Mutational variants of a minibinder against a TIGR03067 domain-containing protein

The target was a TIGR03067 domain-containing protein from Betaproteobacteria, or possibly one domain of it.

Target sequence: MRIVACGLLLALVAGCATDSTAPSSSGASTSATASGPVSTAPADPALNGNWTPVLAELGGKEFKFGQDFRLEVKGDRYVVYGAPQGTDRGRLVFLGGDPKSFDVIGEEGPSKGKRYPVIYRMIGESTLEACYDLDGKSRPAAFITFEGTNLFRVIYKRR

Starting binder sequence: NPLIRESAILLDAAMHAGGPDDPETKRLLEEFKEINKANTPDMDEQLRALIVRIRARLAELRAQ

Predicted starting complex, target first:
């Protein structure tokens, strides 16, 4: 299977959208600082550095990255190099918790305008496991993906 | 479905406890995936039975 690590987080979502009923007027709920991440946490320094994906699953099926794919984390900022649709840049909003979590907020490139909830954990000092909901709908409960979902699990090794 | 959620959490704990290559945990994970793919009317009953087996394996792994 040839990898199309395209755009990666963004391109992976495109295939799943069906919207046949949109009742949709969820009452105006704007009260309050809906924006504020009321439970934010400091950036996790264990994530700083450069990361190469070595294993991934999307919706229960193996996913392969391009050979040049690299995630760089510096504090609360990320950059993805080697994506076919261009360099992806943005922020990580850390939320703490168990499992530890952050949201990806895309600011430039393929993820621009997207927000993904993610859980993560360190396995030793040099292995990072993350699970994303590429639909942007809910925080993953575990580091497991299965058919019918857009859950995306990646194991990264520190470069 | 809370049984799917529970199965996934327990499978993840088992994979963490036994390491990435524990053969029994891999088999349980494959069964979980097949149950979800098949999505038959008795899926909840299948998941309850699977959860019992996952919990047993997790306990074995934690005792080692």
């Amino acid at each position: 299977m040839r990898i199309v690590a395209c755009g990666l987080l963004l391109a992976l979502v495109a295939g799943c959208a069906t919207d046949s009923t949109a009742p949709s007027s969820s009452g105006a709920s704007t009260s309050a600082t809906a924006s504020g991440p009321v439970s934010t946490a400091p950036a996790d320094p264990a994530l700083n550095g450069n990361w190469t994906p070595v294993l991934a699953e999307l919706g229960g099926k193996e996913f392969k990255f391009g050979q040049d794919f690299r995630l760089e984390v510096k504090g609360d900022r990320y950059v993805v190099y080697g994506a076919p649709q261009g360099t992806d840049r943005g922020r990580l909003v850390f939320l703490g918790g168990d499992p530890k979590s952050f949201d990806v907020i895309g600011e430039e490139g393929p993820s621009k305008g997207k927000r993904y909830p993610v859980i993560y954990r360190m396995i030793g000092e040099s292995t990072l496991e993350a699970c994303y909901d590429l639909d942007g709908k809910s925080r993953p409960a575990a580091f497991i993906t299965f058919e019918g979902t857009n859950l995306f699990r990646v194991i990264y090794k520190r470069r | 479905n809370p049984l799917i959620r529970e199965s996934a959490i327990l499978l993840d704990a088992a994979m963490h406890a036994g390491g990435p290559d524990d053969p029994e945990t891999k088999r349980l994970l494959e069964e979980f995936k097949e149950i979800n793919k098949a999505n038959t009317p008795d899926m909840d009953e299948q998941l309850r039975a699977l959860i019992v087996r996952i919990r047993a394996r997790l306990a074995e792994l934690r005792a080692q």

All structures and binding effects described here are computational predictions, not measurements.

The mutations H16D and F32Y were predicted to leave the binder far behind the starting design, and gave no reliable complex. In the starting design, H16 on helix 1 lay against target R121, and F32 on helix 2 against the target's loop residues I144 and F146. An added hydroxyl may suit that hydrophobic patch poorly, although its effect could not be separated from that of H16D.

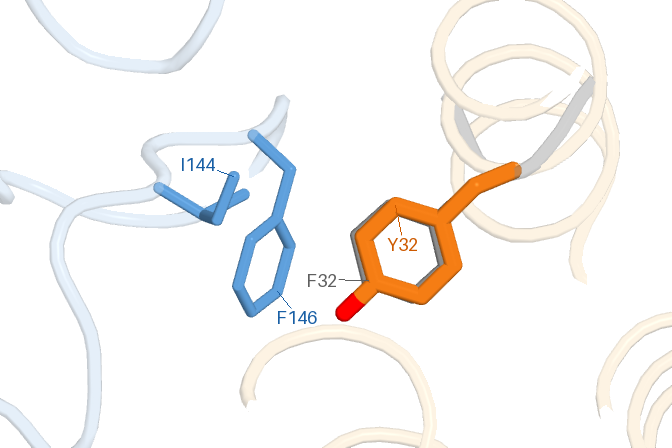
F32Y laid onto the earlier pose near target I144 and F146, with the old side chain gray, the new one orange and target residues blue. The close-ups each come from a single predicted structure, whose polar contacts are dashed; the description keeps to bonds found in a majority of the models.

Variant D12E/F32N showed a large predicted loss in affinity, and its placement was uncertain. Binder D12 had formed a salt bridge with target R121 while resting on target A142 and F143. Glutamate kept the charge but may have been too long, and asparagine removed the ring that had covered the hydrophobic patch.

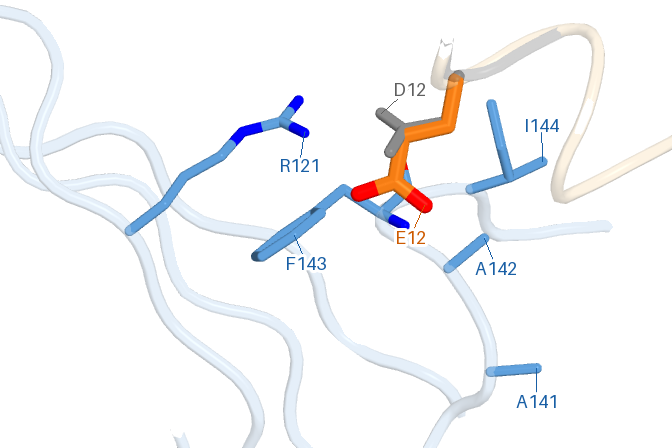
D12E laid onto the earlier pose near target R121, A142 and F143.

Modelled with the target, the D12L/K37Y variant appeared to be a much weaker binder, with no dependable pose. Leucine could not pair with the charge of target R121. Tyrosine replaced a helix 2 lysine that had touched target E147, so favorable electrostatics may have been lost at both sites.

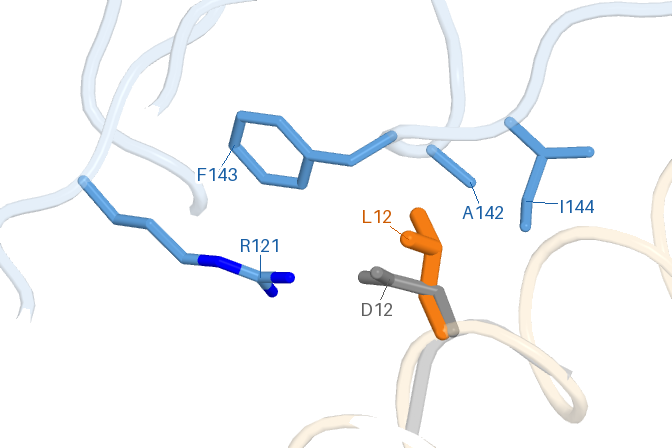
D12L laid onto the earlier pose near target R121, A142 and F143.

R5K with D12I gave a far worse predicted binder, which could not be placed with confidence. Binder R5 had rested on target A141, and lysine preserved its charge. Removal of the D12 carboxylate was the more drastic change and the likelier cause.

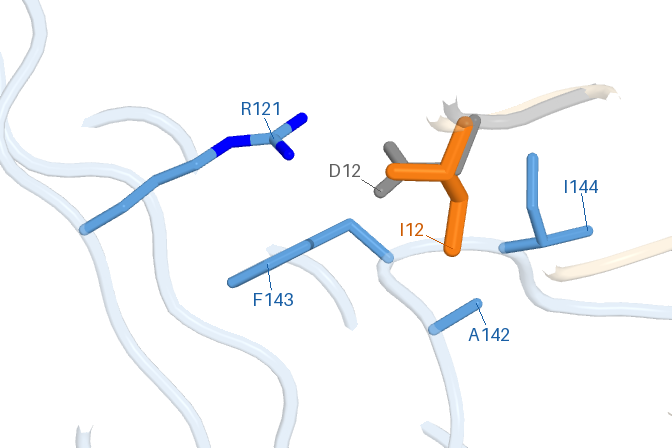
D12I laid onto the earlier pose near target R121 and F143.

In the D12I/K37R variant, the modelled interaction was greatly weakened, and no clear binding mode emerged. Arginine retained the positive charge that had sat beside target E147. D12I had now accompanied a large loss alongside each of two conservative mutations, which suggested that the aspartate mattered.

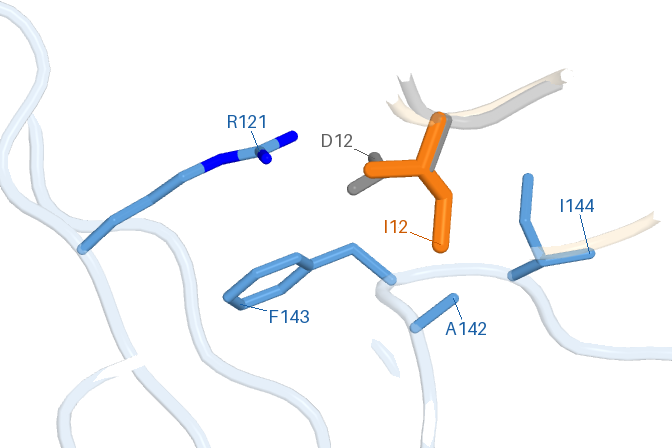
D12I laid onto the earlier pose beside target R121, A142, F143 and I144.

The A8F/H16W variant was predicted to engage the target far less strongly than the starting design did, and lacked a trustworthy pose. Binder A8 had lain against target I144, and H16 against target R121. Both replacements were bulkier, and a ring in place of the alanine methyl may have held helix 1 away from the loop.

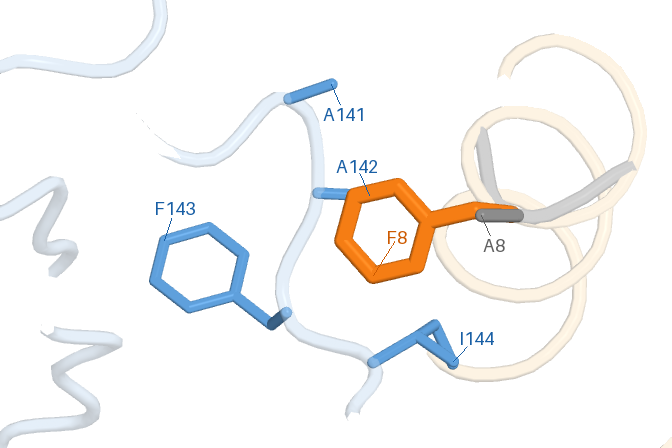
A8F laid onto the earlier pose near target A141 to I144.

The pair R5Y and L11N was predicted to underperform the starting design, plainly though less severely than the preceding variants. Its pose was also uncertain. Tyrosine replaced the flexible arginine on target A141, and asparagine replaced a leucine that had only grazed target I144, perhaps making the edge of the hydrophobic contact too polar.

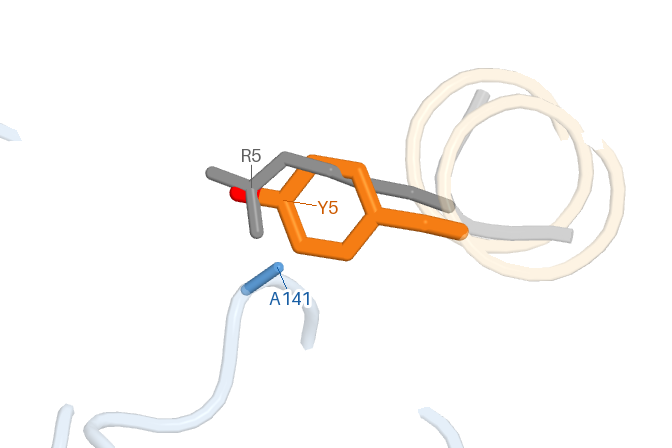
R5Y beside target A141.

Variant M15F/L29Y showed a large predicted gain in affinity and became the best design so far. F15 on helix 1 and Y29 on helix 2 both packed on target I144, as their predecessors had. Y29 also formed hydrogen bonds to target E57 and the backbone of target T145. Elsewhere in the binder, L11 settled onto I144, while H16 lost its contact with target R121. The rings may have enclosed I144 more fully, but neither mutation was tested alone.

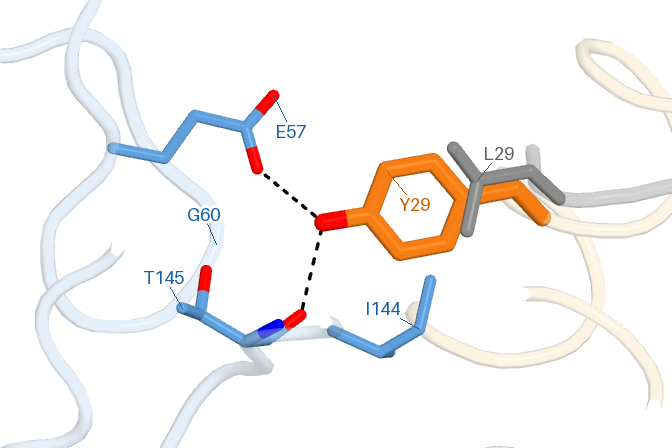
L29Y with target E57, G60, I144 and T145.

Built on M15F/L29Y, the K33Y/K37N variant appeared in the model to be a much weaker binder and had no convincing pose. Binder K33, paired with target E57 in the starting design, had since come to lie on target G60 and hydrogen bond to its backbone. Together with K37N beside target E147, the change removed two positive charges from an acidic neighborhood, a plausible reason for the loss.

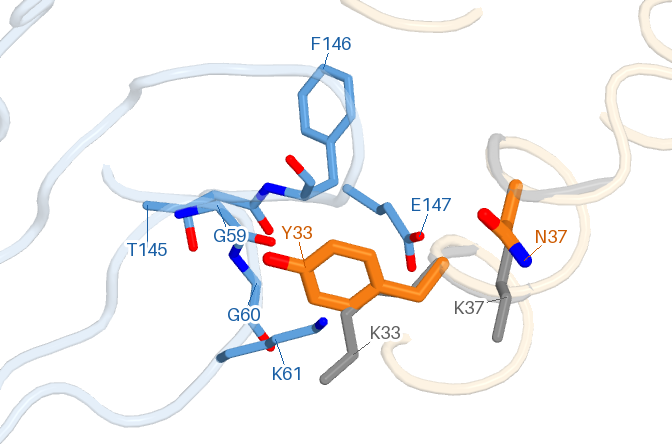
K33Y and K37N laid onto the earlier pose near target G60, F146 and E147.

I4W with K37Y gave a predicted binder far worse than the best design so far, without a reliable complex. Binder I4 had packed on target F146, where tryptophan may have been too large. Tyrosine again removed the charge next to target E147.

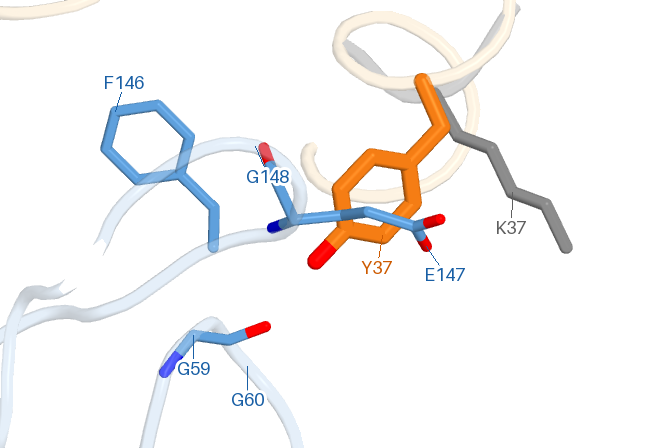
K37Y laid onto the earlier pose near target G60, F146 and E147.

In the L11I/Y29F variant, the predicted interaction was roughly preserved, and M15F/L29Y remained the best design so far. F29 still packed on target I144 but could not hydrogen bond to target E57 or T145. Binder I11 only brushed I144, F15 lost its packing there, and K37 gained a salt bridge with target E147. The ring at position 29 may therefore have mattered more than its hydroxyl, unless the new salt bridge offset the losses.

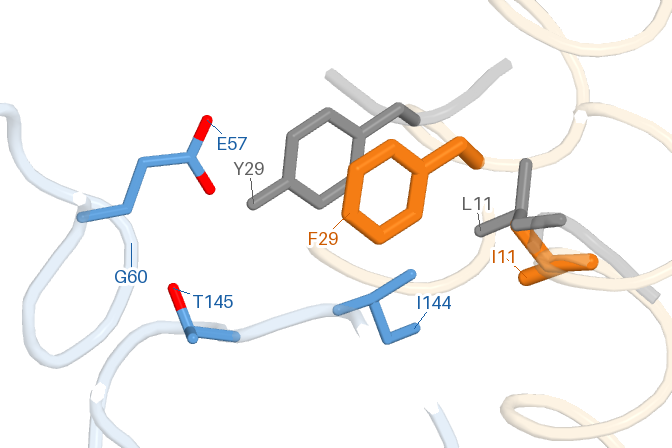
Y29F and L11I with target E57, G60, I144 and T145.

The H16V/R27E variant was predicted to engage the target far more strongly than the best design so far did, and replaced it, carrying M15F and L29Y forward. Binder H16 had no longer held a steady target contact, and V16 made only a glancing one with target R121. Position 27 on helix 2 had no persistent contact before or after, and binder D12 lost its packing on target A142. These contacts did not explain the gain.

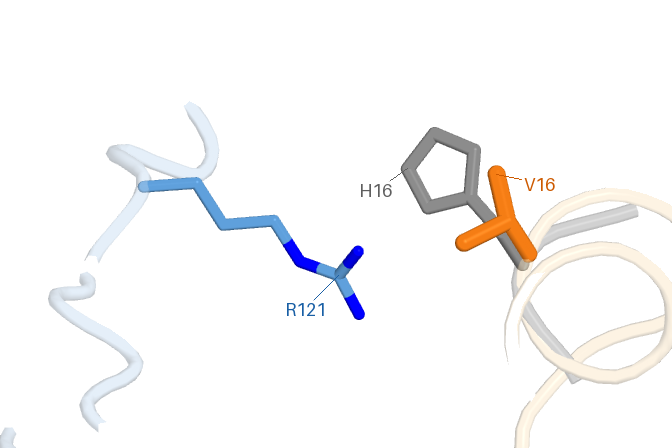
H16V beside target R121.

Added to this design, A8F and Y29H were predicted to underperform it by a wide margin, leaving the pose in doubt. Phenylalanine may again have crowded the contact with target I144. Histidine, smaller and more polar than binder Y29, may have covered I144 less well and fallen short of target E57 and T145.

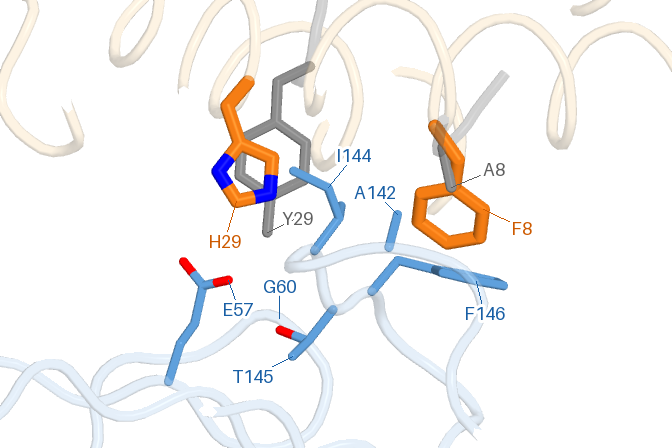
Y29H and A8F with target E57, A142, I144 and T145.

Variant I4K/D12H showed a large computed loss in affinity and could not be positioned reliably. Lysine put a charge where the binder had offered a hydrophobic side chain to target F146. Histidine replaced the aspartate that had paired with target R121 and packed on F143 and I144, and would not be expected to sustain the salt bridge.

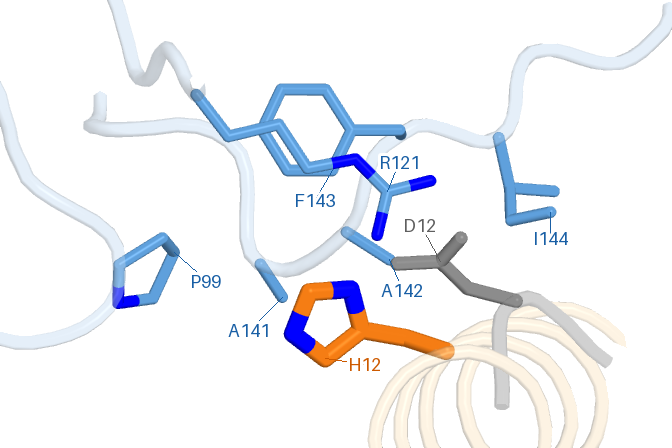
D12H with target R121, F143 and I144.

The R5Y/F32L variant, modelled in complex, seemed a much weaker binder than the best design so far, and its orientation was unresolved. Leucine kept binder position 32 hydrophobic but may not have spanned target I144 and F146 as phenylalanine had. R5Y, at the contact with target A141, had appeared in an earlier loss and could also have contributed.

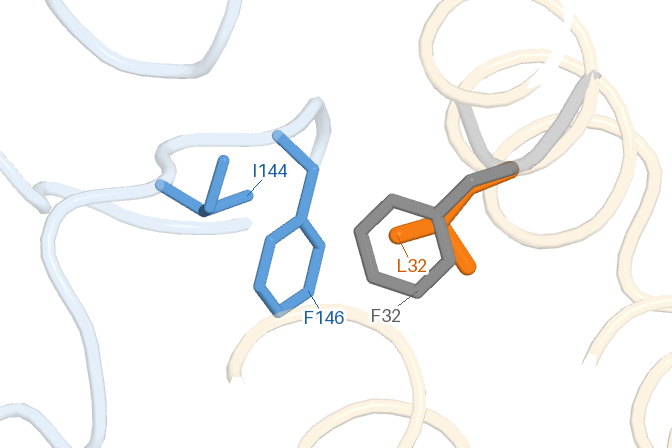
F32L laid onto the earlier pose near target I144 and F146.

L11F with Y29V gave a far worse predicted binder, with no well-supported pose. Both binder positions had packed on target I144. Valine lacked the reach and hydrogen bonding of tyrosine, while phenylalanine may have overfilled the space that leucine had occupied.

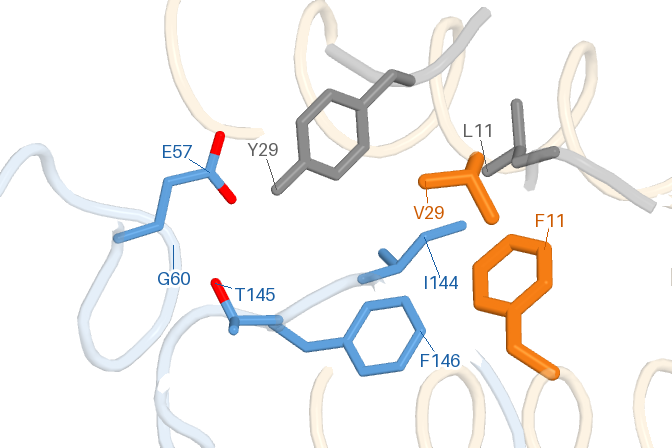
Y29V and L11F with target E57, I144 and T145.

In the L11W/K37N variant, the predicted interaction was greatly weakened, and the complex was uncertain. Tryptophan placed still more bulk where binder L11 had met target I144, and asparagine removed the charge beside target E147. Either could have been responsible.

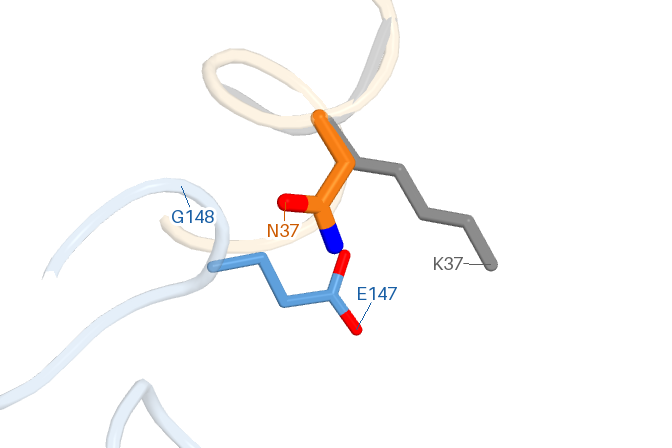
K37N laid onto the earlier pose near target E147 and G148.

The best design overall carried M15F, H16V, R27E and L29Y. It was predicted to bind far better than the starting design, with a confidently modelled interface.

Final binder sequence: NPLIRESAILLDAAFVAGGPDDPETKELYEEFKEINKANTPDMDEQLRALIVRIRARLAELRAQ

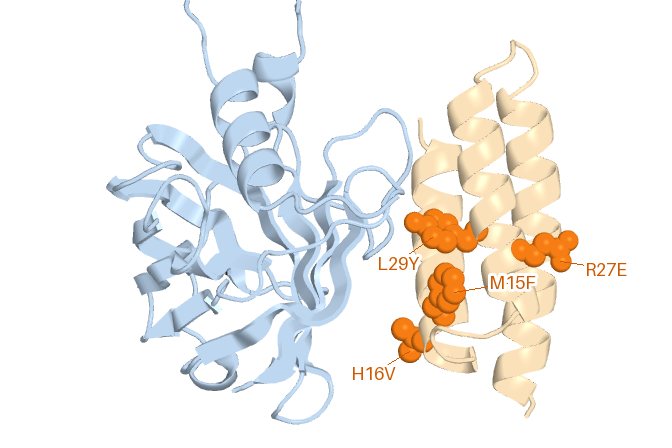
The final complex, with the target pale blue, the binder pale orange and side chains that differ from the start as orange spheres.

Because mutations always came in pairs, the preferences of single positions remained inferences. The predictions favored a hydrophobic surface wrapped around the target's A141 to E147 loop. Target I144 was enclosed by a small side chain at binder position 8, leucine at 11 and aromatic rings at 15, 29 and 32. Tyrosine at 29 added hydrogen bonds to target E57 and T145, although phenylalanine did about as well alongside L11I. Binder I4, F32, K33 and N36 covered target F146, and binder R5 and I9 rested on target A141.

Around this core, the predictions favored aspartate at binder position 12 for the salt bridge with target R121, and lysines at 33 and 37 near target G60 and E147. V16 and E27 were favored as a pair, for reasons that remained unclear. The changes to avoid, judging by the predicted losses they accompanied, were any tested replacement of binder I4, R5, D12, F32, K33 or K37, bulky rings at 8 or 11, asparagine at 11, aspartate or tryptophan at 16, and histidine or valine at 29.